A tryptophan on a strand of the target, a DUF7684 domain-containing protein from Pseudomonadota, was the landmark of this site. Around it lay a helix rich in aspartates and a set of hydrophobic side chains, which the starting design, a 75-residue minibinder, met mainly through its first, fourth and fifth helices. All structures and effects on binding were computed with a model, and none was measured.

Target sequence: MNYIQVKEQEALPSIEHLYPFKCLVIISENVSQVRQDEISMWLVKSGCVVMCAWGISCSSWDDSVDYACIEMFNYNQPPPERFVLTTWHENESLDEAMFFLKHLISHPEHNLENIILLHISSKNQSKEIIAKFENA

Starting binder sequence: RELFLKAKSIVRERLSKSEAARRGEKLSRELIESIVEEVRRAAGEELANFVRQLLKMANGAGPEATYKIAVPENQ

The predicted pose of the binder on its target:
Amino acid sequence: MNYIQVKEQEALPSIEHLYPFKCLVIISENVSQVRQDEISMWLVKSGCVVMCAWGISCSSWDDSVDYACIEMFNYNQPPPERFVLTTWHENESLDEAMFFLKHLISHPEHNLENIILLHISSKNQSKEIIAKFENA
Amino acid sequence: RELFLKAKSIVRERLSKSEAARRGEKLSRELIESIVEEVRRAAGEELANFVRQLLKMANGAGPEATYKIAVPENQ
Repeated sequence: MNYIQVKEQEALPSIEHLYPFKCLVIISENVSQVRQDEISMWLVKSGCVVMCAWGISCSSWDDSVDYACIEMFNYNQPPPERFVLTTWHENESLDEAMFFLKHLISHPEHNLENIILLHISSKNQSKEIIAKFENA
Repeated sequence: RELFLKAKSIVRERLSKSEAARRGEKLSRELIESIVEEVRRAAGEELANFVRQLLKMANGAGPEATYKIAVPENQ
């Protein structure tokens, strides 16, 4: 399990070595649409195959990751092992979204062990978020 | 981008009305192809093929995943 904090302006780290992985995107702050689309494409290109979104405008993050998958394959059908499943978790607690990612969703092509907690925030809350995820 | 959002809107609306999806049951081939045909007419063949793959993959993602696709905001 990996905690990554991302904000509006910073380089995105290299995470291709985690393929295949599932990701919970925790949106504590808005970023620009350009940045959201950039992060979405970075996730898909890096090997994300499941993305669950929780927080501010989480349904739009579901849309942007789906669209990134379509664009990465130029509207051609992606290989099944690269298809990205997405959900958004409106009107749920962070605990409920974490439980869903950890225990309930699977990908039909993968046995997923690699997990990223991607925190869209100007503040690092790794200690609290990691502890919450471990107890989910 | 506009056609993509239209296709997703169709999928979300159709799945929100499905009793089977709300119960977390696998989506039938008939429902999938009905949704796919609606997407094809509204947004074209490439997005229809994407939607077909999405719905088939969702059937393999677990019962709660189908429910999360079908019930936006628990209306």

Each round made one substitution in the current lead, the best design up to that point, and was compared with it.

## Round 1: K8E

K8E, in the binder's first helix, was predicted to weaken binding severely. Lys8 had formed salt bridges with the target's Asp62, Asp63 and Asp66, whereas the glutamate variant could not be placed on the target with any confidence. A negative charge facing this cluster of carboxylates probably turned attraction into repulsion. Lys8 stayed.

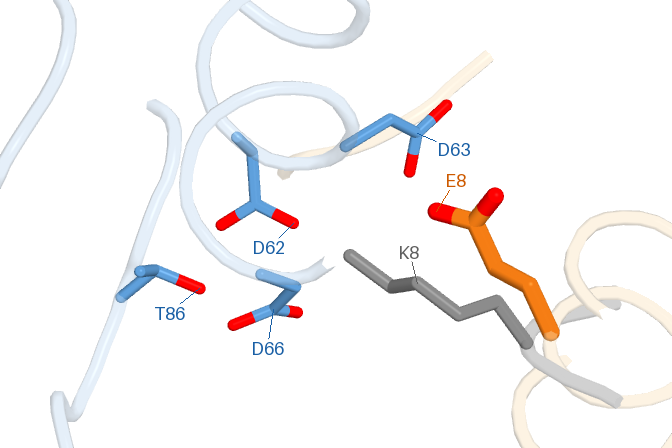
K8E overlaid on the earlier design's pose near target Asp62, Asp63 and Asp66, with the old side chain in gray, the new one in orange and target residues in blue. These views use one predicted model apiece and draw its polar contacts as dashes; the text goes by what most predictions agree on, which may be fewer bonds.

## Round 2: F4V

With F4V, also in the first helix, computed binding was essentially unchanged. Phe4 had lain across the target's Asp63, Asp66, Tyr67 and Ile70, and the smaller valine reached only Tyr67 and Ile70. Meanwhile, binder Leu5 picked up target Tyr67, and binder Lys68 gained a hydrogen bond to the backbone of target Trp88. These additions may have offset the loss of the ring, but the substitution was not kept.

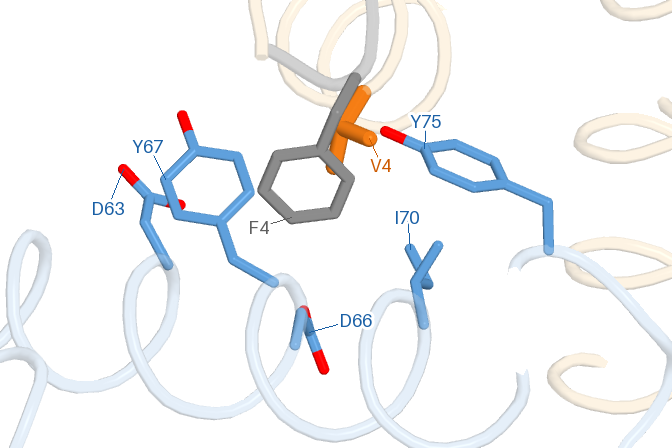
F4V beside target Asp63, Asp66, Tyr67 and Ile70.

## Round 3: F50M

F50M, in the fourth helix, ranked worse than the current lead. Phe50 had sat against the target's Ile70 and Phe83. Methionine held on to Ile70 but exchanged Phe83 for Pro78, and binder Ile69 made new contacts with target Leu85 and Ile105. A flexible chain seemed a poorer partner for this hydrophobic patch than a broad, rigid ring, and Phe50 was retained.

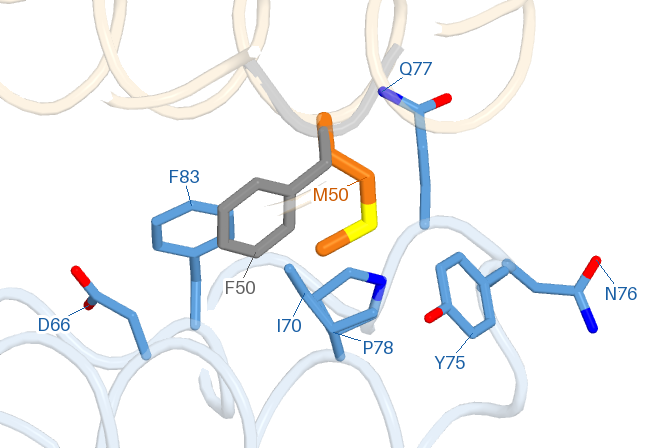
F50M with target Ile70, Pro78 and Phe83.

## Round 4: A61Q

Predicted affinity decreased with A61Q, farther along the fourth helix. Ala61 had used its backbone to hydrogen-bond with both the backbone and the side chain of target Ser106, and glutamine made its own hydrogen bonds to that serine instead. Binder Met57 and Ile69 gained hydrophobic contacts, while binder Arg12 slipped off target Trp88. Confining a long polar side chain may have cost more than it returned, although the contacts gave no clear cause. The alanine remained.

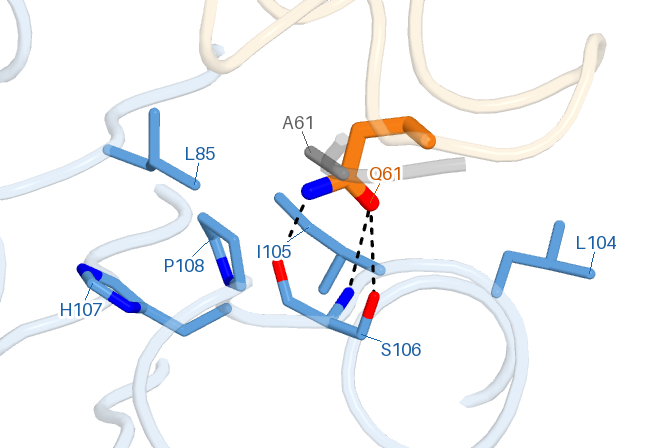
A61Q near target Leu85, Ile105 and Ser106.

## Round 5: A61L

A61L ranked about level with the current lead. Leucine gave up the hydrogen bonds to target Ser106 and leaned on target Leu85. Binder Ala65 lost touch with target Ile105, and binder Lys68 gained a hydrogen bond to the target's Trp88 backbone. The position evidently had room for a larger residue, and hydrophobic contact may have made up for the missing polar bonds. With no net gain, Ala61 stayed.

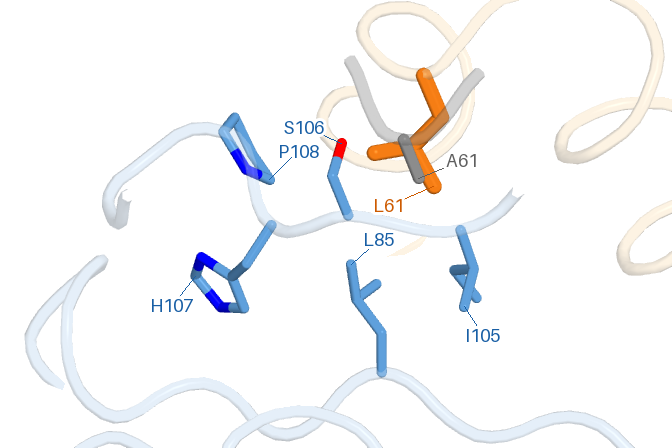
L61 of the A61L variant and the original alanine beside target Leu85 and Ser106.

## Round 6: L54V

Computed binding went down with L54V, in the fourth helix. Both leucine and valine touched target Phe83, but in the variant binder Arg12 lost its salt bridges to target Asp62 and Asp63. Valine is shorter and less favorable in a helix, so it may have altered how the binder sat, with effects reaching the first helix. Leu54 was kept.

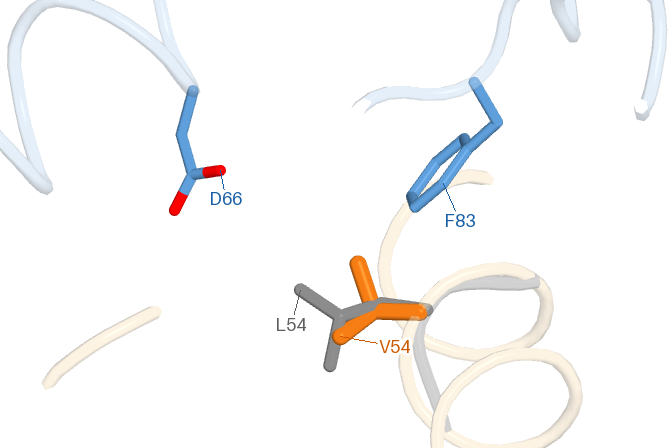
L54V next to target Asp66 and Phe83.

## Round 7: Y67L

Y67L, in the binder's fifth helix, left predicted affinity about where it was. Neither the binder's Tyr67 nor the leucine replacing it made a lasting contact with the target, which probably explained the indifference. The substitution was not carried forward.

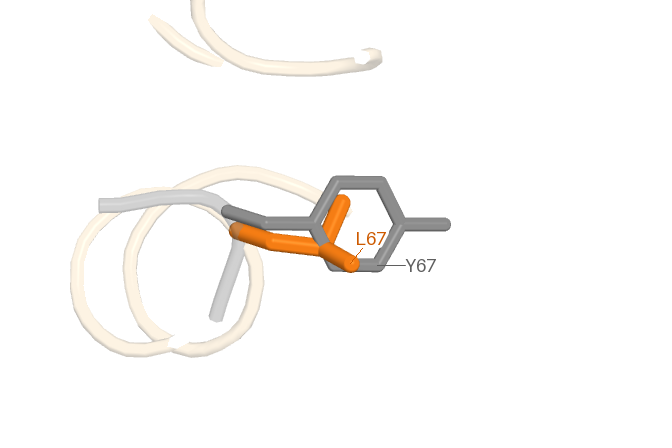
Y67L on the binder, with no target residue close enough to be drawn.

## Round 8: A65D

A65D, in the fifth helix, ranked far worse. Ala65 had rested against target Ile105, and the aspartate lay against target Leu104 instead. Losing Ile105 was unlikely to be the whole explanation, since that contact had also vanished in round 5 with no net penalty. More plausibly, a carboxylate was being stripped of water beside hydrophobic residues that offered nothing in return. Ala65 remained.

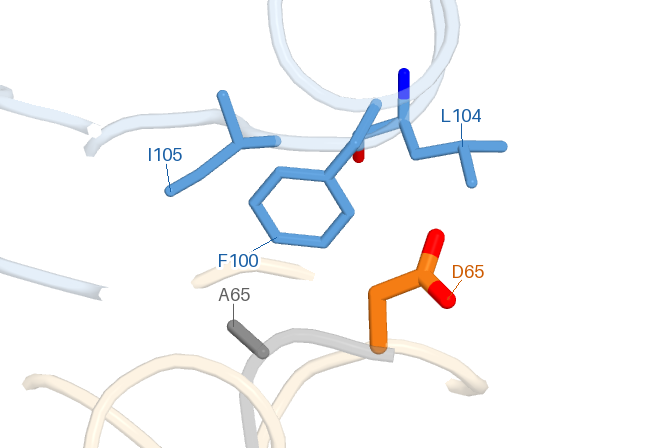
A65D among target Phe100, Leu104 and Ile105.

## Round 9: E64L

Predicted affinity increased with E64L, in the loop before the fifth helix. Glu64 had pressed against target Leu104, while leucine only grazed Leu104 and Phe100, and binder Ala65 lost its contact with target Ile105. Closer packing therefore did not account for the gain. The benefit may have come from removing a negative charge beside hydrophobic residues, in keeping with round 8. This variant became the current lead.

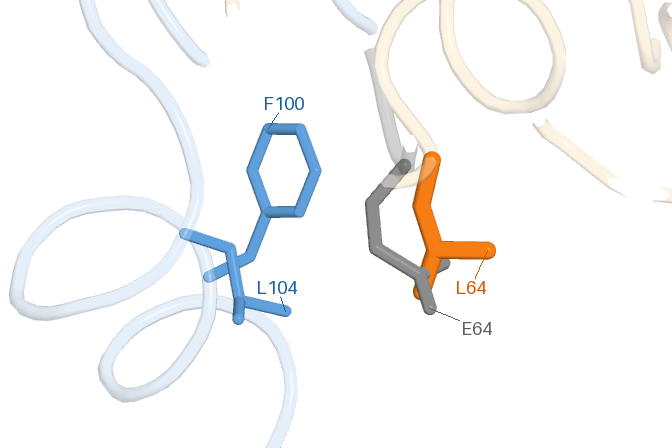
E64L near target Phe100 and Leu104.

## Round 10: E73R

E73R, in the binder's tail, made no appreciable difference to computed binding. Glu73 had touched target Glu90, putting like charges close together. Arginine removed that pairing and hydrogen-bonded to target Ser59, but binder Pro72 came away from target Trp88. The effects may have cancelled, or the tail may simply have contributed little. The current lead kept Glu73.

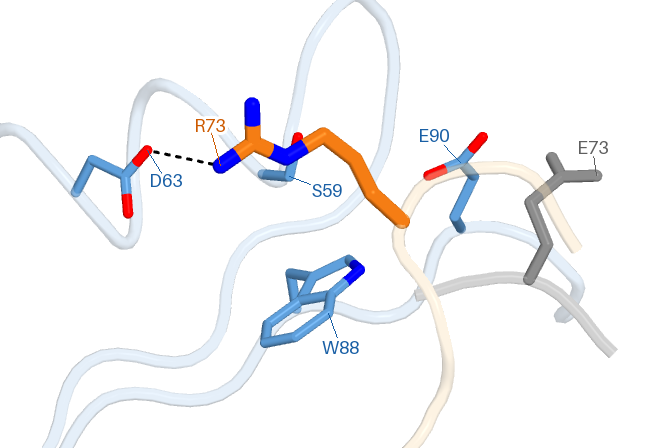
E73R with target Ser59, Trp88 and Glu90, the old binder overlaid on the new pose.

## Round 11: P72D

The neighboring substitution, P72D, ranked much the same as the current lead. Pro72 had lain against target Trp88, which the aspartate only brushed, and binder Gln53 lost its packing against target Pro78. As in round 10, the proline's contact with the tryptophan appeared dispensable. The substitution was not adopted.

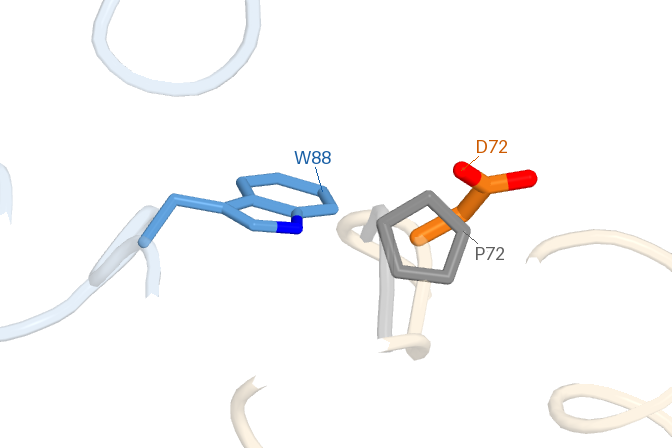
P72D beside target Trp88.

## Round 12: F4I

F4I was predicted to weaken binding. Like valine in round 2, isoleucine kept the target's Tyr67 and Ile70 but did not reach Asp63 or Asp66. Binder Lys8 settled against target Asp66, and binder Arg12 lost a hydrogen bond that the current lead made to the backbone of target Ser59. Since valine had been tolerated, albeit in an earlier lead, loss of the ring alone did not explain the result. Differences in the surrounding contacts may have mattered. Phe4 stayed.

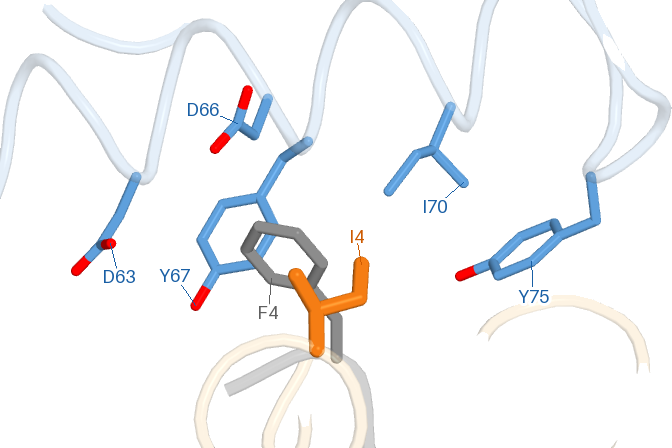
F4I facing target Asp63, Asp66, Tyr67 and Ile70.

## Round 13: F50L

Computed binding went down sharply with F50L. In the current lead, Phe50 touched the target's Asp66, Ile70 and Phe83. Leucine kept only Ile70 of these and lay toward Tyr75 and Gln77, while binder Arg12 again lost its hydrogen bond to target Ser59. Methionine and leucine had both given up Phe83 and both ranked worse, suggesting that the patch needed a ring that could span Ile70 and Phe83. The phenylalanine was kept.

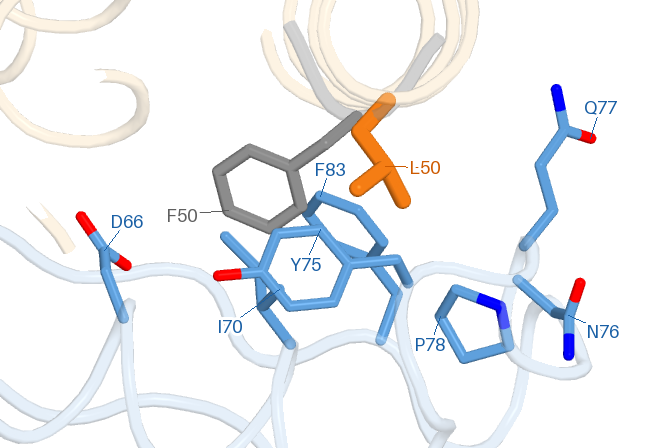
F50L among target Asp66, Ile70, Tyr75, Gln77 and Phe83.

## Round 14: R12H

With R12H, in the first helix, predicted affinity decreased. Arg12 had formed salt bridges with target Asp62 and Asp63, hydrogen-bonded to the Ser59 backbone and rested against Trp88. Histidine preserved only the Trp88 contact. Being shorter and mostly uncharged at neutral pH, it was probably unable to serve the aspartates as well. Arg12 remained.

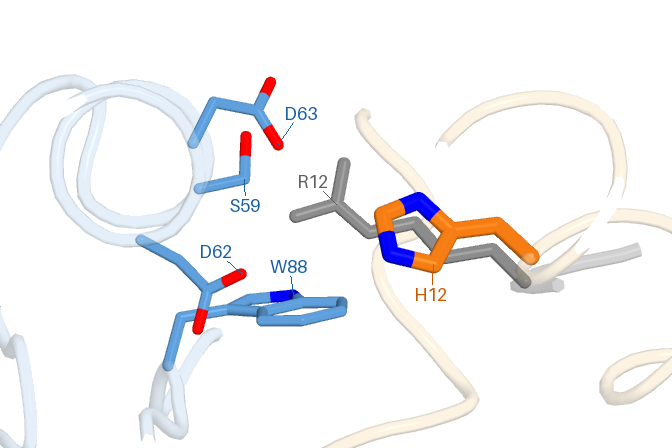
R12H with target Ser59, Asp62, Asp63 and Trp88.

## Round 15: R12I

R12I ranked worse than the current lead. Isoleucine also touched target Trp88 while forfeiting the bonds to Ser59, Asp62 and Asp63. An aromatic and an aliphatic replacement had now shown the same pattern, which suggested that arginine's value lay in its charged, hydrogen-bonding tip. The arginine was retained.

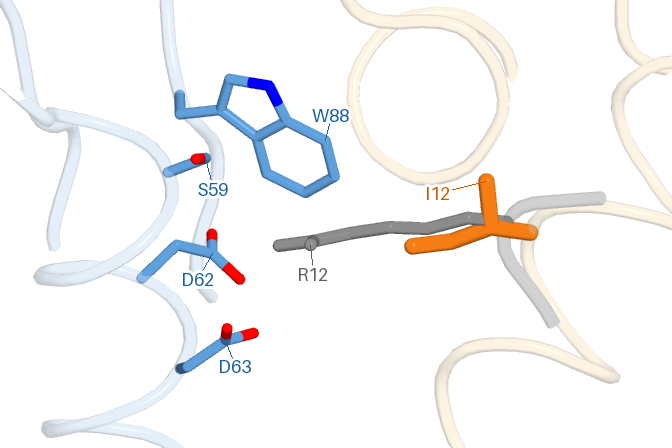
R12I near target Ser59, Asp62, Asp63 and Trp88.

## Round 16: K68H

K68H, in the fifth helix, was predicted to strengthen binding greatly. Lys68 had lain against the target's Thr87, His89 and Phe100 and formed a salt bridge with Glu92. Histidine gave up the salt bridge but kept the packing, adding a hydrogen bond to His89 and a backbone-to-backbone hydrogen bond with Trp88. Binder Val71 also took over from Pro72 against that tryptophan. The compact, polar ring probably fitted this partly aromatic spot better and let the binder's backbone settle against the target strand. The variant became the current lead.

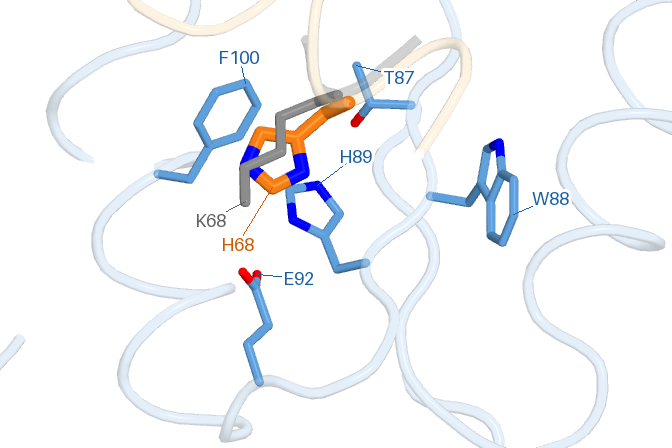
K68H among target Thr87, Trp88, His89, Glu92 and Phe100.

## Round 17: F4K

Computed binding went down with F4K. Lysine kept the target's Tyr67 and Ile70, left Asp63 and Asp66, and reached Tyr75 and a salt bridge with Glu71. Binder Lys8 and Leu47 gained some packing, but binder Arg1 lost its salt bridge to target Asp37 and its contact with Tyr67, and binder Leu5 came off target Asp63. The new charge pair apparently did not repay this loosening at the start of the binder. Phe4 stayed.

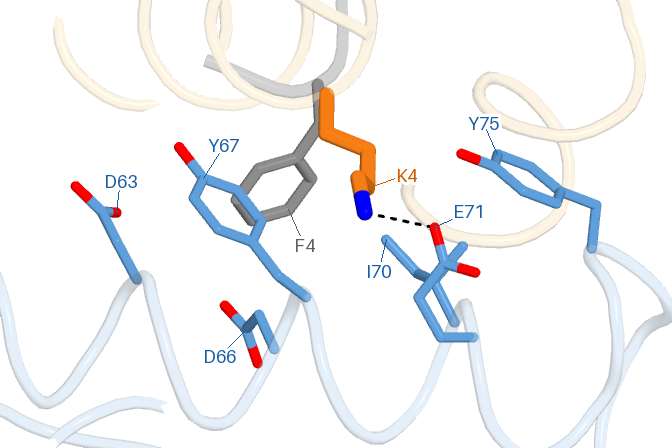
F4K with target Asp63, Asp66, Tyr67, Ile70, Glu71 and Tyr75.

## The resulting design

The best design carried E64L and K68H. It ranked far better than the starting design, and its interface was predicted with confidence.

Final binder sequence: RELFLKAKSIVRERLSKSEAARRGEKLSRELIESIVEEVRRAAGEELANFVRQLLKMANGAGPLATYHIAVPENQ

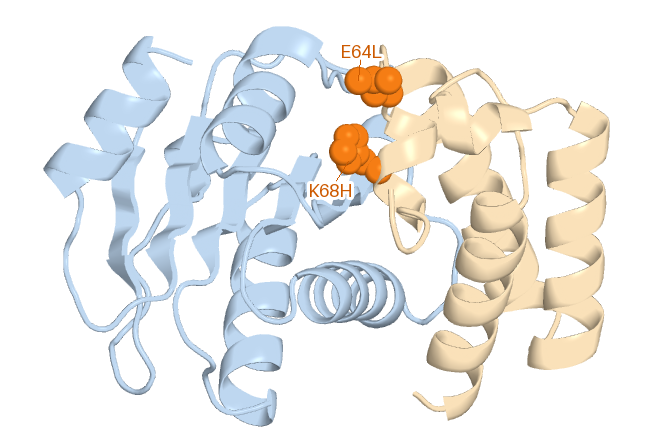
The whole final complex, with the target in pale blue, the binder in pale orange and the side chains that differ from the start as orange spheres.

## What the predictions favored

Opposite the target's Asp62, Asp63 and Asp66, the predictions favored long, positively charged side chains, here binder Lys8 and Arg12. Reversing the charge at position 8 was very costly, and replacements at position 12 that touched only target Trp88 fell short.

On the hydrophobic patch around target Ile70 and Phe83, they favored phenylalanine at binder position 50 over methionine or leucine, and leucine over valine at position 54. At binder position 4, facing target Tyr67 and Ile70, nothing tried outranked phenylalanine. Valine matched it, while isoleucine and lysine ranked worse.

Along the target strand from Thr87 to His89, histidine at binder position 68 gave the largest predicted gain, combining packing with hydrogen bonds. Near the target's Phe100, Leu104 and Ile105, the predictions favored nonpolar residues, with leucine at binder position 64 and alanine at 65, and acidic side chains were best avoided. Binder position 61 accepted alanine or leucine more readily than glutamine, and positions 67, 72 and 73 were indifferent to the substitutions tried.